# Interface changes in a nanobody against a DUF1642 protein

The starting design is a 125-residue nanobody that sits against a bacterial DUF1642 domain-containing protein, mainly through CDR2 and CDR3. All structures are computed, and whether a change strengthens, weakens or preserves binding is likewise predicted rather than measured.

Target sequence: VDAVSNGYKVKKEQLYKVVIDHKYLVQLFSGRTDARLVEYEELTNWHDSAYKLTESVIKSIDERYWPFAVKVEG

Starting nanobody: QVQLVESGGGLVQAGGSLRLACIASGRTSSILAEAWFRQAPGKEREFVAAILWRGGSTYYGESVKGRFTISRDNAKNTVYLQMNRLKPEDTAVYFCAAITKDRLPSENDEDYDFWGQGTQVTVSS

Computed backbone of the complex, before any changes:
Amino acid sequence: VDAVSNGYKVKKEQLYKVVIDHKYLVQLFSGRTDARLVEYEELTNWHDSAYKLTESVIKSIDERYWPFAVKVEG
Amino acid sequence: QVQLVESGGGLVQAGGSLRLACIASGRTSSILAEAWFRQAPGKEREFVAAILWRGGSTYYGESVKGRFTISRDNAKNTVYLQMNRLKPEDTAVYFCAAITKDRLPSENDEDYDFWGQGTQVTVSS
């Protein structure tokens, strides 16, 4: 790859959980905007990447979710 | 490990139907989703359909939406692809694939961990 030194620099993106009225936004399929609000107790049914989301993914689902995003502390 | 075996391929006339099956064996409890991809001669592998094991949500590629239906029988560890109104451009080798824990399912074939050997579907005009 011609831009190996630039293309291989990995930048960690901040992850967020979207929390509305005690429910969590879960992305169902990468690259699609399908999402569901689920109870906290149901989160164990989902892989972490389904609800620990980047700003861009949250906005692509619906910009109105962004104000409810809470940083995931790493 | 997970092993996937496809069946149900064959020759069919345009306008006809086929049902493909993908039987999973091995450590199937680790599967998050299964998908069908297809590859026609000289073309890149194309996403066809996917189904989530939890919740049963389904996703389709644009070229098959409305004609194909993906479904799952949990008791048999089997995913089906019902293909209706087949067209010659549906001719391809169809592959079943599975994604295990640690990532979201996607249309990107590189995200899938386990693959079947493929089954040929040929649609004659």

Numbering runs sequentially along each chain and follows no antibody scheme. Binder residues F47, A50, Y59, P105 and E107 gather around F29 in a target loop, and E107 also forms a salt bridge with target R32. Around this cluster, binder R54, S57 and D102 hydrogen-bond to target N45, R36 and H47, respectively. Each mutant is made from and compared with the baseline, the best design so far.

## D102E

The predicted effect of D102E on binding is essentially nil. In CDR3, aspartate hydrogen-bonds to target H47 and rests against it, whereas the longer glutamate keeps only the packing. That hydrogen bond appears dispensable, and the starting design remains the baseline.

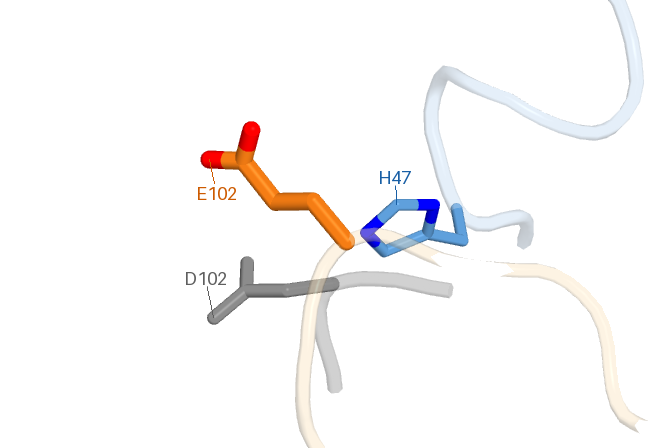
D102E beside target H47, with the old side chain in gray, the new one in orange and the target in blue. Dashes in these pictures mark polar contacts in a single prediction; the discussion ignores those that don't recur across predictions.

## K101W

The K101W mutant looks like a wash in the predictions. This CDR3 lysine has no stable contact with the target, while tryptophan reaches target N45 and W46. The added contact brings no evident benefit, and the change is dropped.

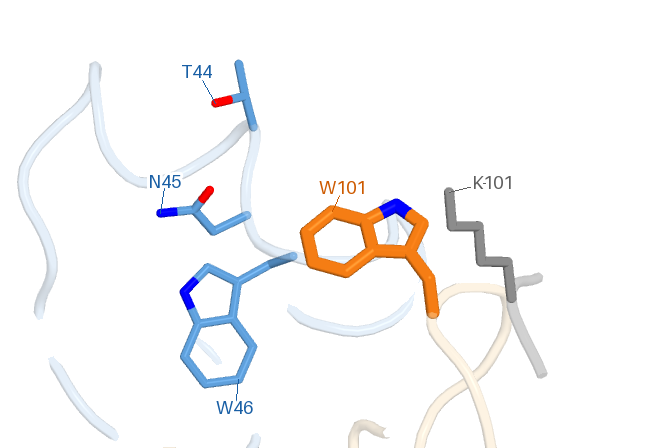
K101W with target T44, N45 and W46.

## Y59R

Y59R is predicted to make the nanobody bind far worse, and is discarded. The CDR2 tyrosine lies against target F29, R32 and D34, but the mutant cannot be placed reliably. Arginine plausibly offers F29 a poorer nonpolar surface while bringing a like charge close to R32.

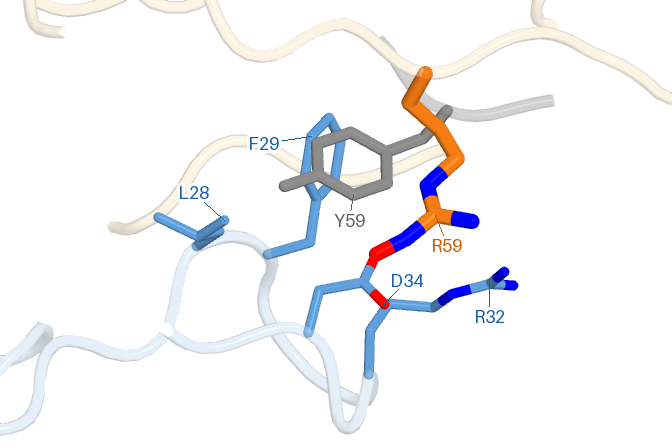
Y59R with target L28, F29, R32 and D34.

## L104I

Against the target, L104I is computed to perform on par with the baseline. The CDR3 leucine contacts target Q27, S30 and A50, and isoleucine keeps these and adds F29. The site seems indifferent to where the side chain branches, and leucine stays.

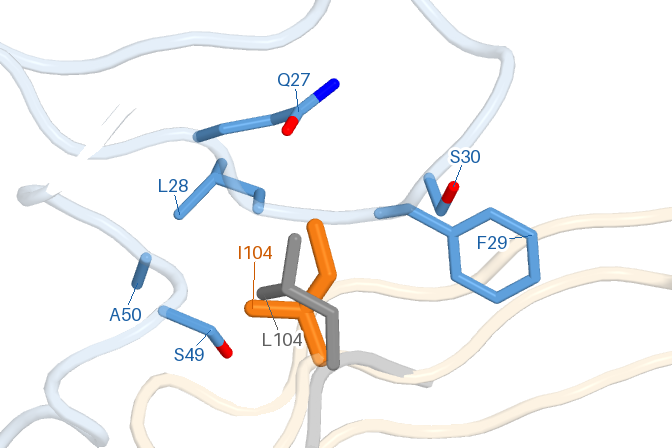
L104I among target Q27, L28, F29, S30, S49 and A50.

## L104N

L104N does essentially nothing to predicted binding and is not kept. Of leucine's packing partners, asparagine retains only target A50, but it hydrogen-bonds to the backbone of target Q27, and its own backbone bonds to target H47 and S49. These polar contacts may offset the lost packing.

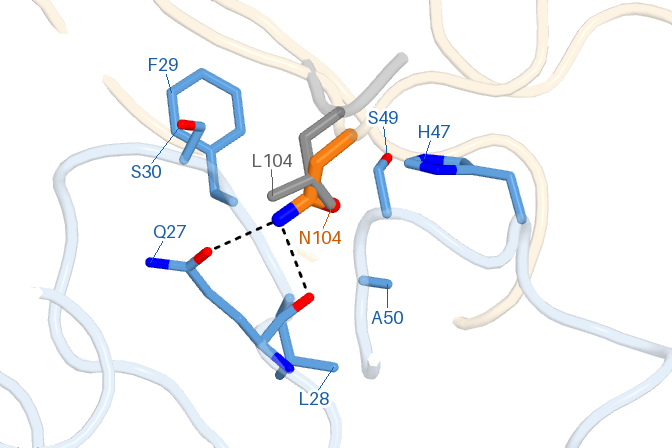
L104N with target Q27 through S30, H47, S49 and A50.

## K101R

K101R looks neutral in the model, so lysine remains. Neither side chain engages the target steadily, and the positive charge is conserved, which leaves little reason to expect a difference.

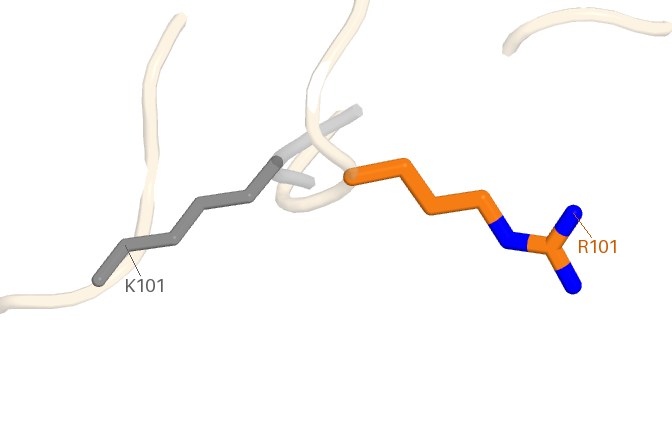
K101R, with no target residue near enough to draw.

## R54S, P105L and E107T

Together, R54S, P105L and E107T make predicted binding far worse, and none is retained. In the baseline, binder R54 bonds to the backbone of target N45, and binder P105 and E107 flank target F29. P105 also shares a backbone hydrogen bond with target S30, while E107 pairs with target R32. The mutant has no dependable binding geometry, and the loss cannot be assigned to any single change.

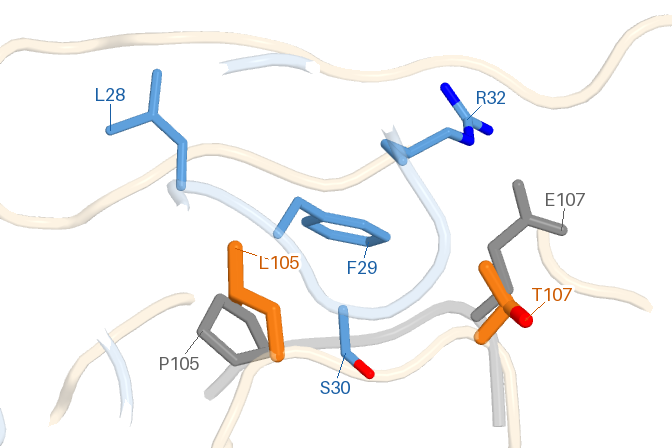
P105L and E107T, overlaid on the earlier design's pose, near target L28, F29, S30 and R32.

## S106W

In the computation, S106W performs far worse than the baseline and is rejected. The CDR3 serine only grazes target F29 and S30, yet with tryptophan the model finds no convincing placement. A bulky ring between binder P105 and E107 may crowd the target loop or distort CDR3.

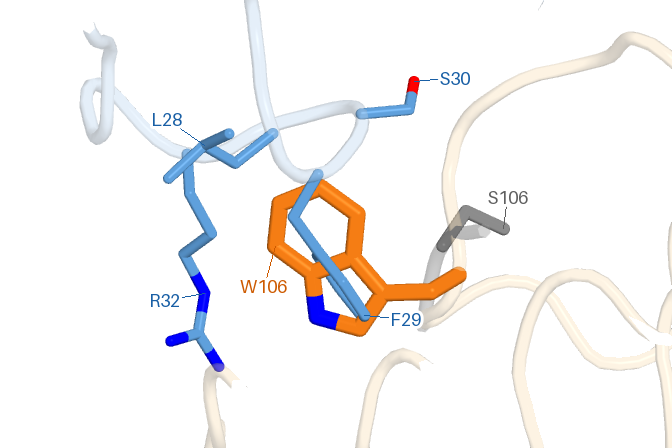
S106W, superimposed on the earlier design's pose, with target L28, F29, S30 and R32.

## E107F

The expected effect of E107F is to reduce binding, so glutamate stays. Phenylalanine might in principle replace glutamate's packing against target F29, but it cannot form the salt bridge with target R32. The charge pair probably matters, although the mutant's position is too uncertain for its contacts to be read.

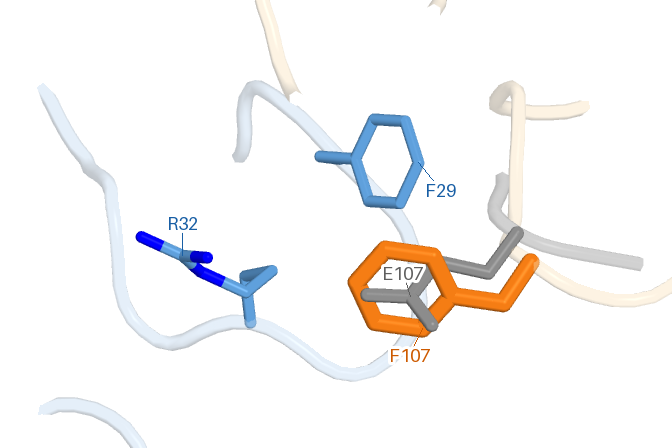
E107F beside target F29 and R32.

## L32W, Y59W and L104R

The mutant combining L32W, Y59W and L104R looks level with the baseline in predicted binding. In CDR1, L32 scarcely reaches target H47, whereas W32 lies against target N45 and W46. Binder W59 keeps tyrosine's partners, adding target L28 and a hydrogen bond to target D34. Binder R104 keeps leucine's partners and hydrogen-bonds to target Q27, while binder A50 loses target F29. The larger side chains fit, though gains and losses may cancel, and none is carried forward.

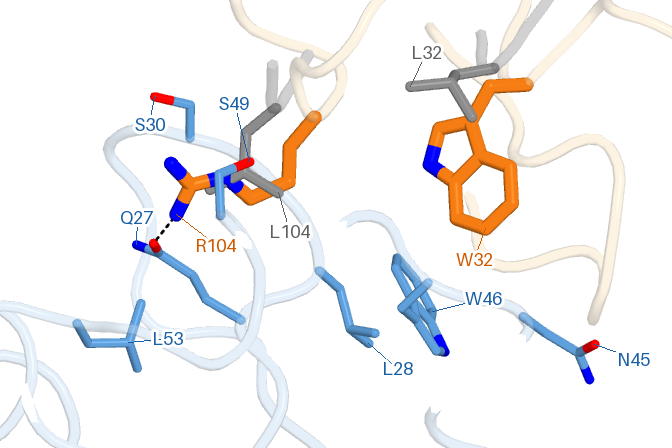
L104R and L32W with target Q27, L28, S30, N45, W46, S49 and L53.

## L52N

With L52N, the nanobody is predicted to bind no differently. The CDR2 leucine's packing against target L28 gives way to a hydrogen bond with that residue's backbone. Binder Y59 picks up contact with L28, perhaps compensating, and the change is not adopted.

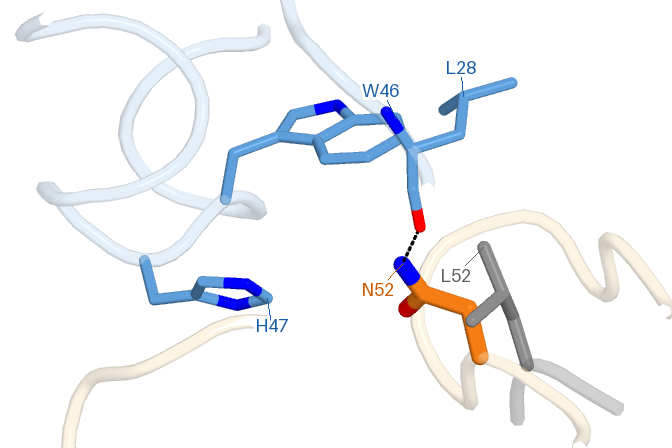
L52N with target L28, W46 and H47.

## S106N

S106N performs on par with the baseline in the model and is set aside. Like serine, asparagine just brushes target F29 and S30. Elsewhere, binder Y59 gains a hydrogen bond to target D34, and binder L104 reaches F29. The contrast with tryptophan suggests that this position accepts modest polar side chains but little bulk.

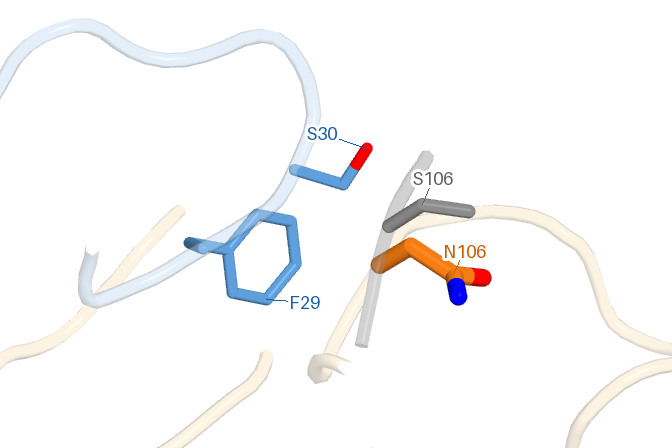
S106N beside target F29 and S30.

## G55L

G55L improves predicted binding and becomes part of the baseline. The CDR2 glycine has no lasting target contact, whereas leucine settles against target L28, R36 and W46. It probably fills unused space beside these side chains, including the nonpolar stem of the arginine. Binder Y59 also gains a hydrogen bond to target D34, and binder L104 adds target L28 and F29. Similar secondary gains accompany the neutral S106N, which points to the new leucine's own packing as the likelier cause.

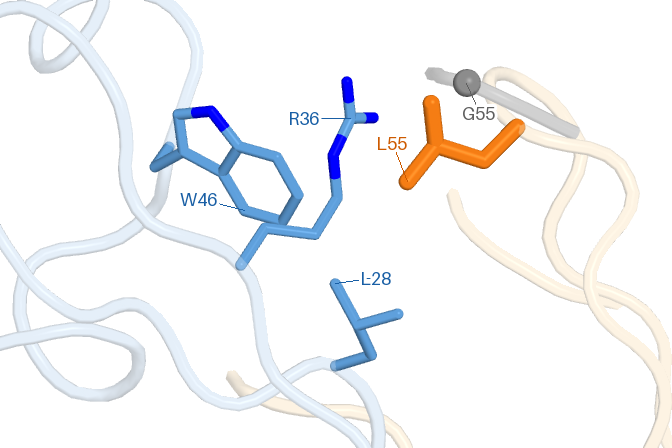
G55L with target L28, R36 and W46.

## S57D, K101N and L104W

The mutant carrying S57D, K101N and L104W looks like an improvement in the predictions, and all three changes enter the baseline. Binder S57 only skims target L28 in the G55L background, while D57 packs against it and forms a salt bridge with target R36. Binder N101 meets target N45, where lysine had no firm contact. Binder W104 spreads across target Q27, F29, S30, W46, S49 and A50. It gives up leucine's contact with target L28 and backbone bond to S49, but hydrogen-bonds to the Q27 backbone.

Binder L32 and L52 also gain target W46, and binder R54 pairs with target E42. Binder L55 loses target L28, and Y59 loses its hydrogen bond to target D34. Charge pairing and broader packing are both plausible causes, but no change is isolated.

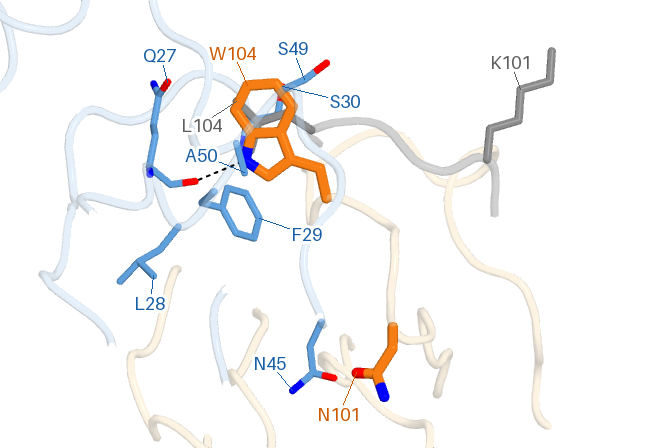
L104W and K101N with target Q27 through S30, N45, S49 and A50.

## Y59L

Y59L is predicted to make the nanobody bind far better, and it joins the baseline. Leucine keeps tyrosine's contacts with target F29 and R32 but leaves D34. Binder L52 gains F29, while binder F47 and E107 lose it, and the backbone of binder Y60 no longer bonds to R32. These contacts do not explain so large a gain, though a compact nonpolar side chain may let the target loop seat more comfortably.

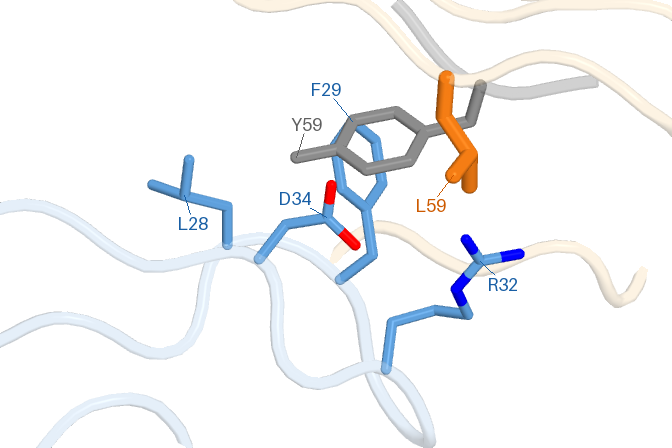
Y59L with target L28, F29, R32 and D34.

## R54K, L59Y and D102S

The mutant with R54K, L59Y and D102S is computed to perform far worse than the baseline, and is dropped. Binder K54 loses arginine's salt bridge with target E42 and packing against target N45, despite having the same charge. Binder S102 preserves aspartate's backbone bond to N45 and adds a hydrogen bond to the backbone of target T44.

Restoring Y59 brings back its contact with target D34 and the earlier contacts of binder F47 and Y60. Binder L52 loses target F29 and W46, and L55 trades target E42 for W46. Reversing the favorable Y59L probably contributes, as may the lost salt bridge, but their shares are unresolved.

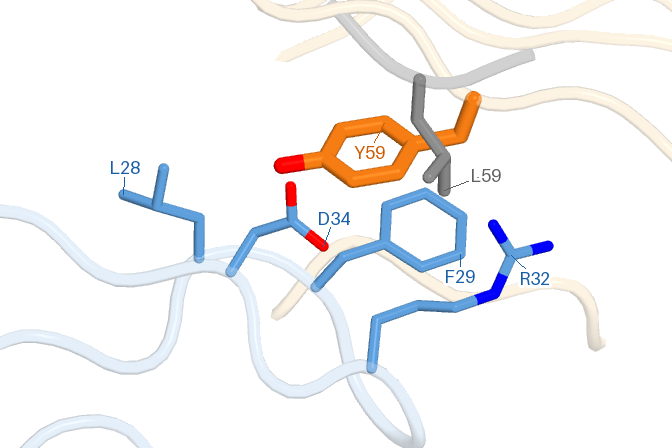
L59Y with target L28, F29, R32 and D34.

## L55V, D57E and P105F

The combined effect of L55V, D57E and P105F is a large drop in predicted binding, so the baseline stands. There, binder L55 contacts target R36 and E42, D57 pairs with R36, and P105 lies against target F29 and W46 while bonding to the S30 backbone. The mutant yields no trustworthy complex. Shorter valine may lose reach, longer glutamate may misplace the charge, and phenylalanine replaces proline's rigidity with bulk, but these effects cannot be separated.

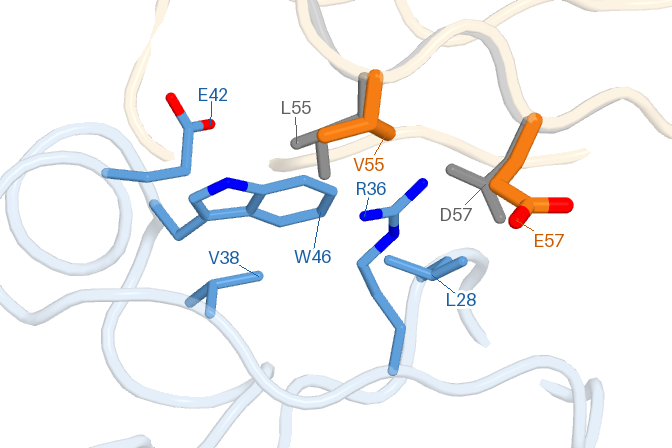
L55V and D57E, placed on the earlier design's pose, with target L28, R36, V38, E42 and W46.

## The design with G55L, S57D, Y59L, K101N and L104W

The best design overall carries these five changes. It is predicted to bind far better than the start, and its interface is modelled with confidence.

Final sequence: QVQLVESGGGLVQAGGSLRLACIASGRTSSILAEAWFRQAPGKEREFVAAILWRLGDTLYGESVKGRFTISRDNAKNTVYLQMNRLKPEDTAVYFCAAITNDRWPSENDEDYDFWGQGTQVTVSS

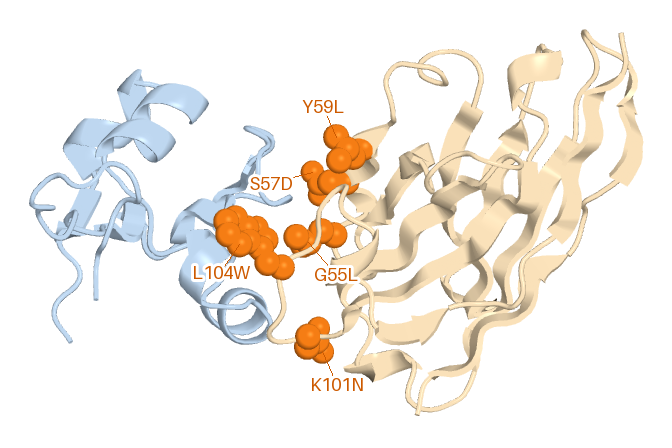
The whole final complex, with the target in pale blue, the binder in pale orange and the changed side chains as orange spheres.

The predictions favor a binder that covers target L28, F29 and W46 with nonpolar side chains, here chiefly L52, L59, W104 and P105. The clearest individual gains come from leucines in CDR2: one at 55, which ends up against target R36 and E42, and one in place of tyrosine at 59. Position 104 accepts varied chemistry, and its tryptophan is supported only as part of a combination.

Around that core, the favored design matches charges, pairing binder R54, D57 and E107 with target E42, R36 and R32. The backbones of binder D102, R103 and P105 bond to those of target N45, H47 and S30, while the side chains at binder 101 and 102 appear less critical. The predictions argue against arginine at 59, great bulk at 106 and an aromatic replacement for E107. They also suggest keeping R54 and P105, although that evidence comes only from combined changes.